# Substitutions in a minibinder against a Bacteroidales CHAT domain protein

An arginine on a target loop, met by four acidic side chains of the starting binder, is the most distinctive residue of this site. The target is a CHAT domain-containing protein from Bacteroidales, and the design is a 63-residue helical minibinder. Every structure here, and every gain or loss, is computed rather than measured.

Target: MNKRLLILKACGSSDEPHECNGICEQAQLYGIESVCKCVRDNENLESILYSHGLFDYIYLSDHGNSEGFASEDEKVNMSWQKLAMLLCQSKCMNEDSILMLSCCRGGLMEVAYDIFLTCQKICYVLGPRQSLTSADMHICFGIFLYNMEMRRVDPVVACEKIKLATDQRFSCYDREEESISLSNYREMHWGYE

Starting binder: MKKIAKALEKKAEKLVDNRDKMSPTEIEDAIDELEEFMGIFGISLGNLSPEVREEIEEIIAEN

Computed backbone of the complex, before any changes:
Amino acid sequence: MNKRLLILKACGSSDEPHECNGICEQAQLYGIESVCKCVRDNENLESILYSHGLFDYIYLSDHGNSEGFASEDEKVNMSWQKLAMLLCQSKCMNEDSILMLSCCRGGLMEVAYDIFLTCQKICYVLGPRQSLTSADMHICFGIFLYNMEMRRVDPVVACEKIKLATDQRFSCYDREEESISLSNYREMHWGYE
Amino acid sequence: MKKIAKALEKKAEKLVDNRDKMSPTEIEDAIDELEEFMGIFGISLGNLSPEVREEIEEIIAEN
């Protein structure tokens, strides 16, 4: 069965269509079934997650930091924990799904840890460790998808190919590799839950 | 607590073992990730074995 990619255009920047539509076209060349949606607000995001079935890849385009993400008009505005909760509740993710965060600093450990603790279906979180342009995001995530589907390597190895080819700061967190750290993070930072 | 120190050791050893194949940007990023890990868990380079600590401190001083 072909893998499926959901692309969420949630930023509203002028370059977002070029970035996201480019990823959509590239993914189709790799045999990935792509669903690409403009996200207007938080309620629309939730509706999209419930409406299109199961995905192996979810690609989020937005402005981000260590706490969450927001669109330029701020009608989309959500914590990483809230996003992970919606992904879990909507049941839009296949086993071993990969979350691709086209968000500045989406590759910070705290982002991945908050997501992993909230949604068990997500096995990998991928994103940059700094602010990147839409052009950089496009080529970096394109390299990732190429290596995943055409070279059939591990997600962590695919991320190393991004760094080798572009010299950009990217991280791919593997839930299994982080399992010990996750239990300690939960105690230290989520203690009241 | 000692499991987190072991996790830090493993991440540090990966940097030490791979540094000869890494660009300056990759090394800087690996140091930043190590510092982020330590900050999250409230630990330091003092939690590394002496041998690994010395190698990491040398890498940091060179960058």

The arginine is target R129, and the acids are D29, D32, E33 and E36 on the binder's second helix. Further along, binder F37, I40 and F41 meet a largely nonpolar patch including target M109, Y113 and Y185. Each variant is built on the baseline, the best design so far.

## E26→I and F37→Q

There is reason to expect that E26→I with F37→Q weakens binding. Binder E26 sits near the like-charged target E160, while F37 rests against target M109. The variant cannot be placed reliably, but losing the ring may outweigh any relief of repulsion.

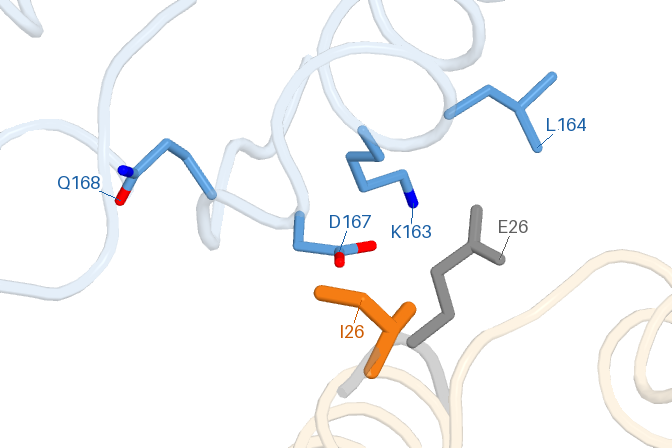
E26→I, with the old side chain gray, the new one orange, and target K163, L164, D167 and Q168 blue. Each close-up shows one of several predicted models, with close polar atoms joined by dashes; the text follows the consensus of the predictions, so the two can differ.

## I4→D and T25→R

With I4→D and T25→R, affinity is estimated to be lower than the baseline's. Binder I4, on the first helix, touches target N184, and T25, on the second, hydrogen-bonds to target D167. An arginine could in principle pair with that aspartate, but no dependable complex emerges, and neither substitution can be singled out.

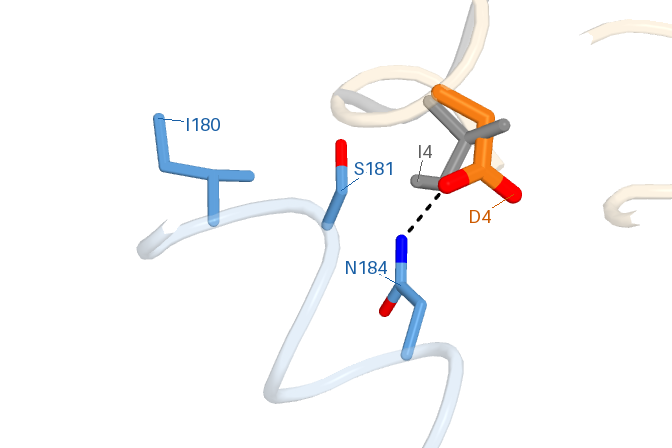
I4→D beside target I180, S181 and N184.

## I4→F and T25→Q

For I4→F with T25→Q, the predicted consequence for complex formation is a large loss. The binder keeps a nonpolar residue at 4 and a polar one at 25, but both grow. Crowding against target N184 or D167 is possible, though the modelled arrangement is too uncertain to show it.

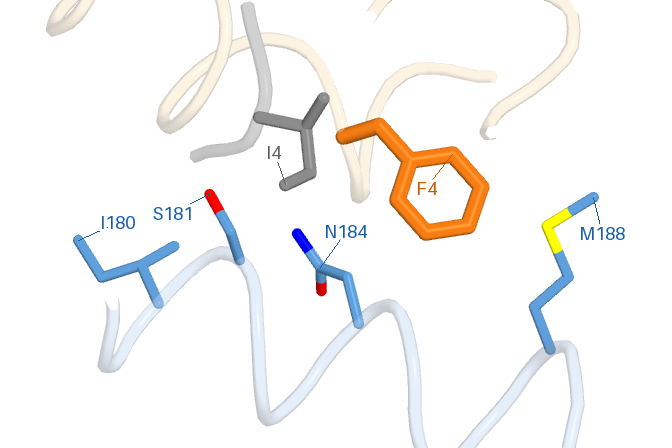
I4→F with target I180, S181, N184 and M188.

## F37→Y and F41→W

The variant carrying F37→Y and F41→W is modelled to engage the target far less strongly than the baseline does. Binder F41 nestles among target Y113, S181, N184, Y185 and M188, close to where F37 meets target M109. Both replacements are aromatic, yet the binder finds no clear placement, suggesting that this patch accommodates an added hydroxyl or a larger ring poorly.

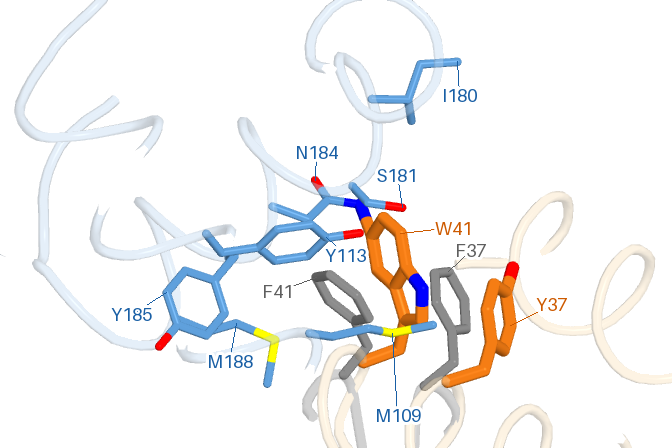
F41→W and F37→Y among target M109, Y113, S181, N184, Y185 and M188.

## F37→V

F37→V alone is expected to make binding weaker. Valine is nonpolar but short, so it may not reach target M109 as the ring does, and its branching suits a helix less well. Both explanations are inferences, since the variant's contacts are unresolved.

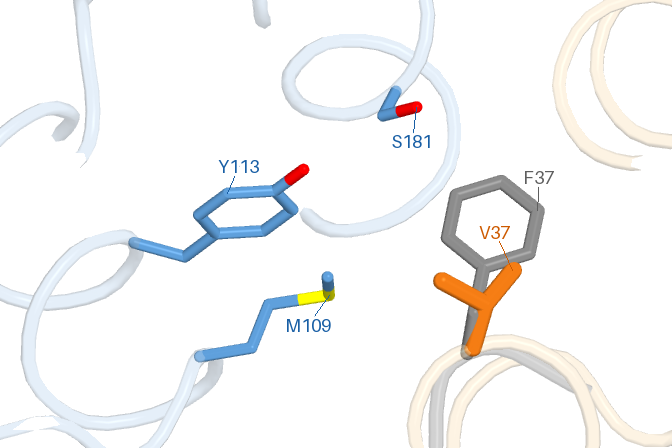
F37→V near target M109, Y113 and S181.

## I4→Y and F41→I

The estimated affinity with I4→Y and F41→I falls below the baseline's. The binder gains a ring beside target N184 and loses the one lying against target Y113 and Y185. No trustworthy pose results, so the cost could come from either position.

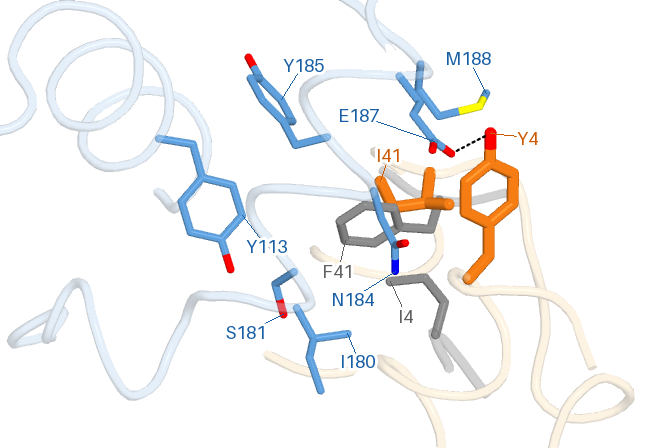
F41→I and I4→Y with target Y113, I180, N184, Y185 and M188.

## T25→A and E26→A

T25→A with E26→A brings a computed gain in complex formation. Binder A25 gives up threonine's hydrogen bond but still touches target D167. A26 has no steady partner, and the negative charge near target E160 is gone. Less repulsion and alanine's preference for helices could both help, though the substitutions are not tested apart.

Elsewhere, binder E33 loses its salt bridge to target R129, while E36 gains a hydrogen bond to the backbone of target E110 and approaches its negative charge. Both alanines enter the baseline.

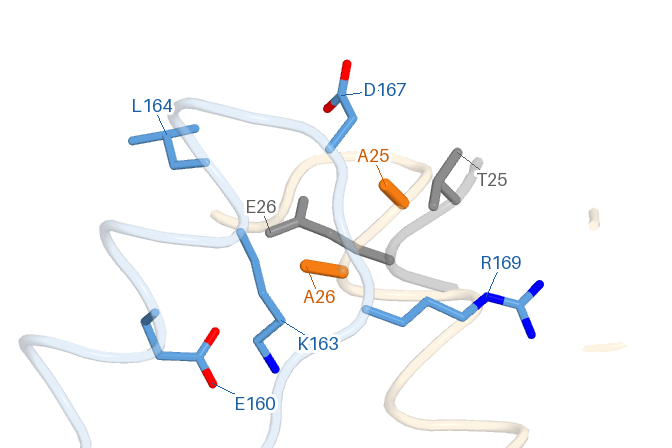
T25→A and E26→A facing target E160, K163, L164 and D167.

## F37→T and F41→M

With F37→T and F41→M, the binder is predicted to engage the target much less strongly than the baseline. A small polar residue and a flexible chain replace the two rings, and no convincing bound arrangement remains. They probably cannot cover the surface formed by target M109, Y113 and Y185.

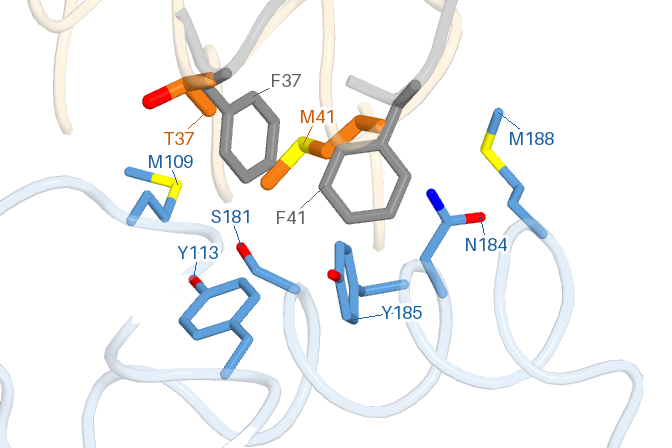
F41→M and F37→T against target M109, Y113, Y185 and M188.

## E33→Q

There is reason to expect that E33→Q strengthens binding. Like the glutamate, binder Q33 lies against target R129 and hydrogen-bonds to target S171. The baseline already lacks a salt bridge here, so the amide may preserve what is useful while easing repulsion among the binder's acids.

Binder D29 loses a salt bridge to target K163, and E36 loses both its hydrogen bond and its charge conflict with target E110. Q33 is carried forward.

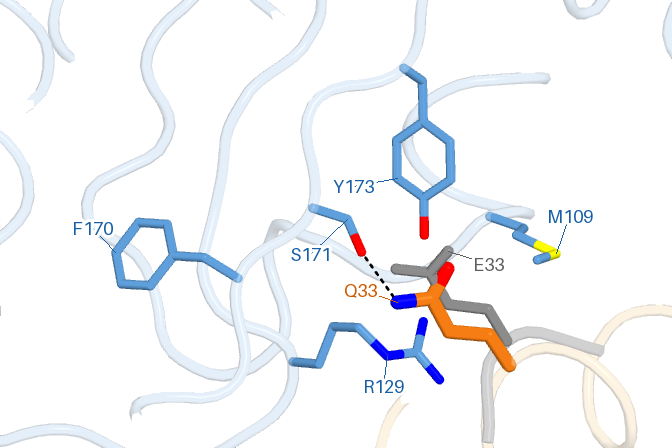
E33→Q with target R129, S171 and Y173.

## F37→Q

The F37→Q variant's affinity is estimated to be lower than the baseline's. Binder Q37 still touches target M109, but an amide is presumably a poorer partner for methionine than a phenyl ring. Salt bridges also shift: binder D29 and D32 gain them with target K163 and R169, while binder K11 loses its link to target E178. F37 stays.

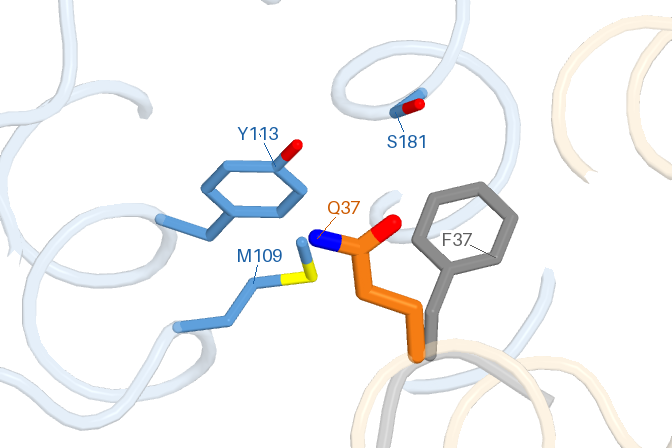
F37→Q beside target M109, Y113 and S181.

## E36→D and I56→V

For E36→D with I56→V, the predicted effect on complex formation is a gain. The shorter binder D36 no longer touches target L108, but keeps the salt bridge to R129 and both the packing and the backbone hydrogen bond with M109. Binder D29 moves from target R169 toward R129 and K163, pairing with the lysine, while binder S23 loses its hydrogen bond to target D167.

A shorter acid may seat the helix better. Binder position 56, on the third helix, has no lasting target contact before or after, but could contribute indirectly. Both substitutions are kept.

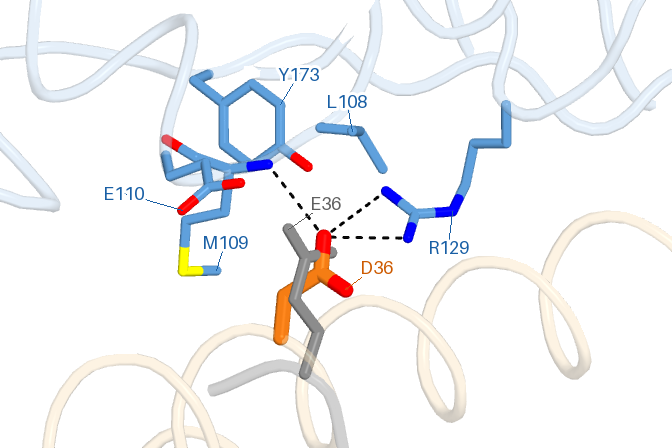
E36→D with target L108, M109, E110 and R129.

## E28→L and F37→Q

The variant with E28→L and F37→Q is modelled to hold the target far more weakly than the baseline. The substitutions remove binder E28's salt bridge to target R169 and the F37 ring, which now touches target S181 as well as M109. The new geometry is uncertain, but the earlier result for F37→Q alone makes it a likely contributor.

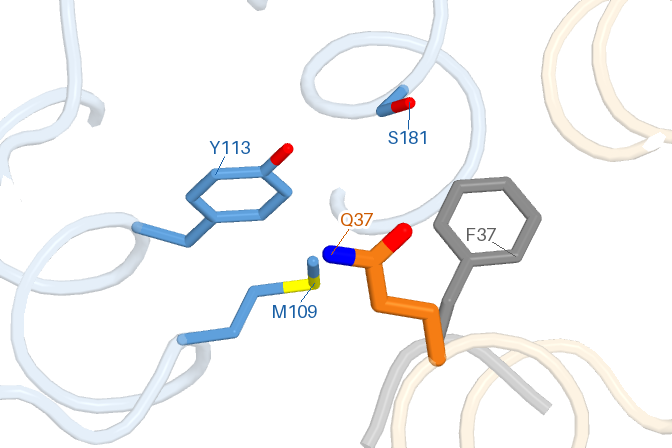
F37→Q with target M109, Y113 and S181.

## K11→R and F37→Q

K11→R with F37→Q is expected to weaken binding greatly. Binder R11, on the first helix, preserves the salt bridge to target E178. Q37 keeps target M109 but loses S181, and binder I40 parts from target Y113. The nonpolar patch seems to loosen, and new contacts from binder K3 and A7 apparently do not compensate.

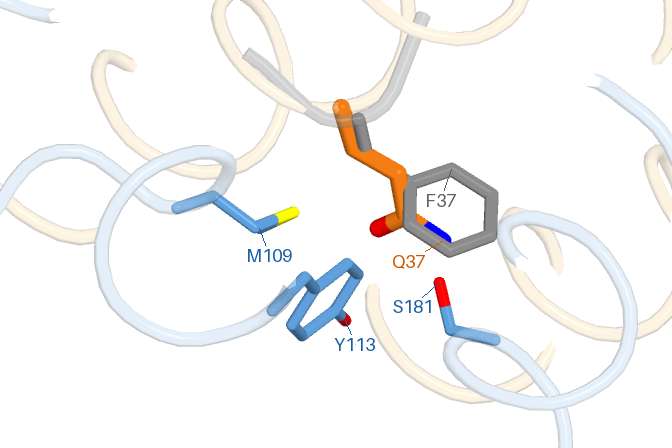
F37→Q near target M109, Y113 and S181.

## E13→R and E28→L

With E13→R and E28→L, estimated affinity is higher than the baseline's. Binder L28 forfeits the salt bridge but still lies against target R169, plausibly along its hydrocarbon stem. Binder position 13, on the first helix, has no steady target contact in either form. The contacts do not explain the gain, though a less negative binder might suit the site's acidic residues. Both substitutions join the baseline.

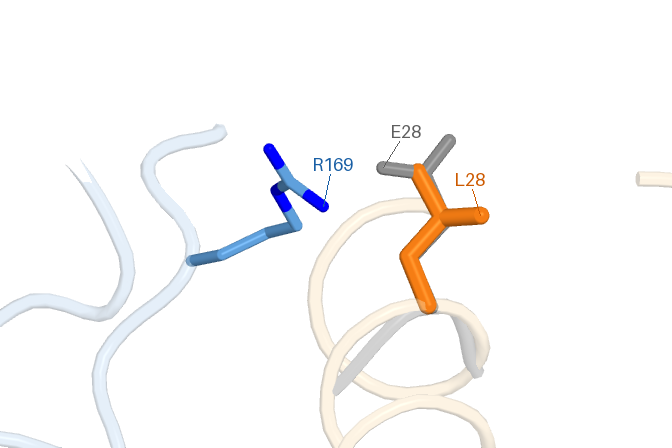
E28→L beside target R169.

## K11→R and F37→Q on the R13, L28 baseline

On this baseline, K11→R with F37→Q gives a large computed loss in complex formation. Binder R11 again pairs with target E178, while Q37 loses target S181 and I40 loses target Y113. An added salt bridge from binder D29 to target R129 appears to be no substitute for that packing, although R11 may share the cost.

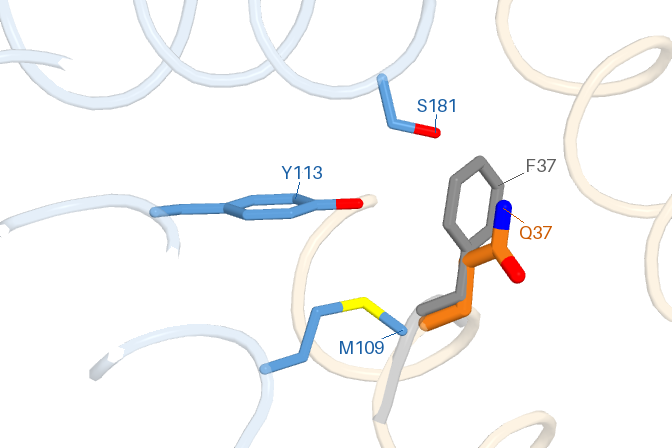
F37→Q facing target M109, Y113 and S181.

## The final design

The best design carries E13→R, T25→A, E26→A, E28→L, E33→Q, E36→D and I56→V. It is predicted to bind far better than the starting binder, with a confidently modelled interface.

Final binder: MKKIAKALEKKARKLVDNRDKMSPAAILDAIDQLEDFMGIFGISLGNLSPEVREEVEEIIAEN

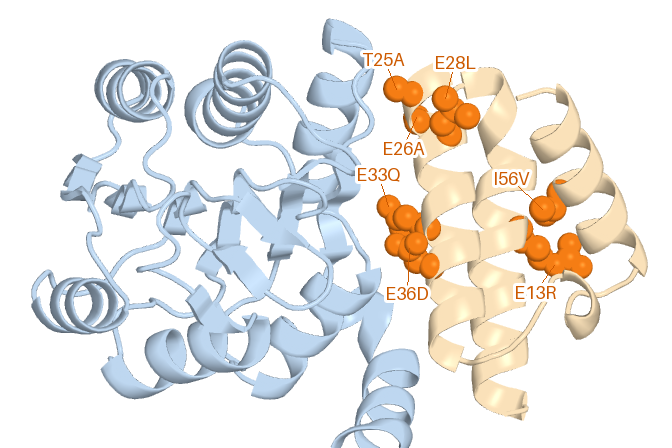
The whole final complex, with the target pale blue, the binder pale orange, and side chains that differ from the start as orange spheres.

## What this target wants from a binder

The predictions favor phenylalanines at binder positions 37 and 41, which together with I40 cover target M109, Y113, S181 and Y185. Every variant replacing either ring fares worse, although only position 37 is tested alone. Keeping binder I4 against target N184 also looks prudent, on the evidence of paired substitutions.

The favored polar interface places binder D32 and D36 at target R129, D29 at target K163, and K10 and K11 at target E177 and E178. Other positions do well uncharged: glutamine at 33 and, as parts of pairs, alanines at 25 and 26 and leucine at 28. The predictions argue against surplus acids on the second helix and, most consistently, against smaller or more polar replacements for F37.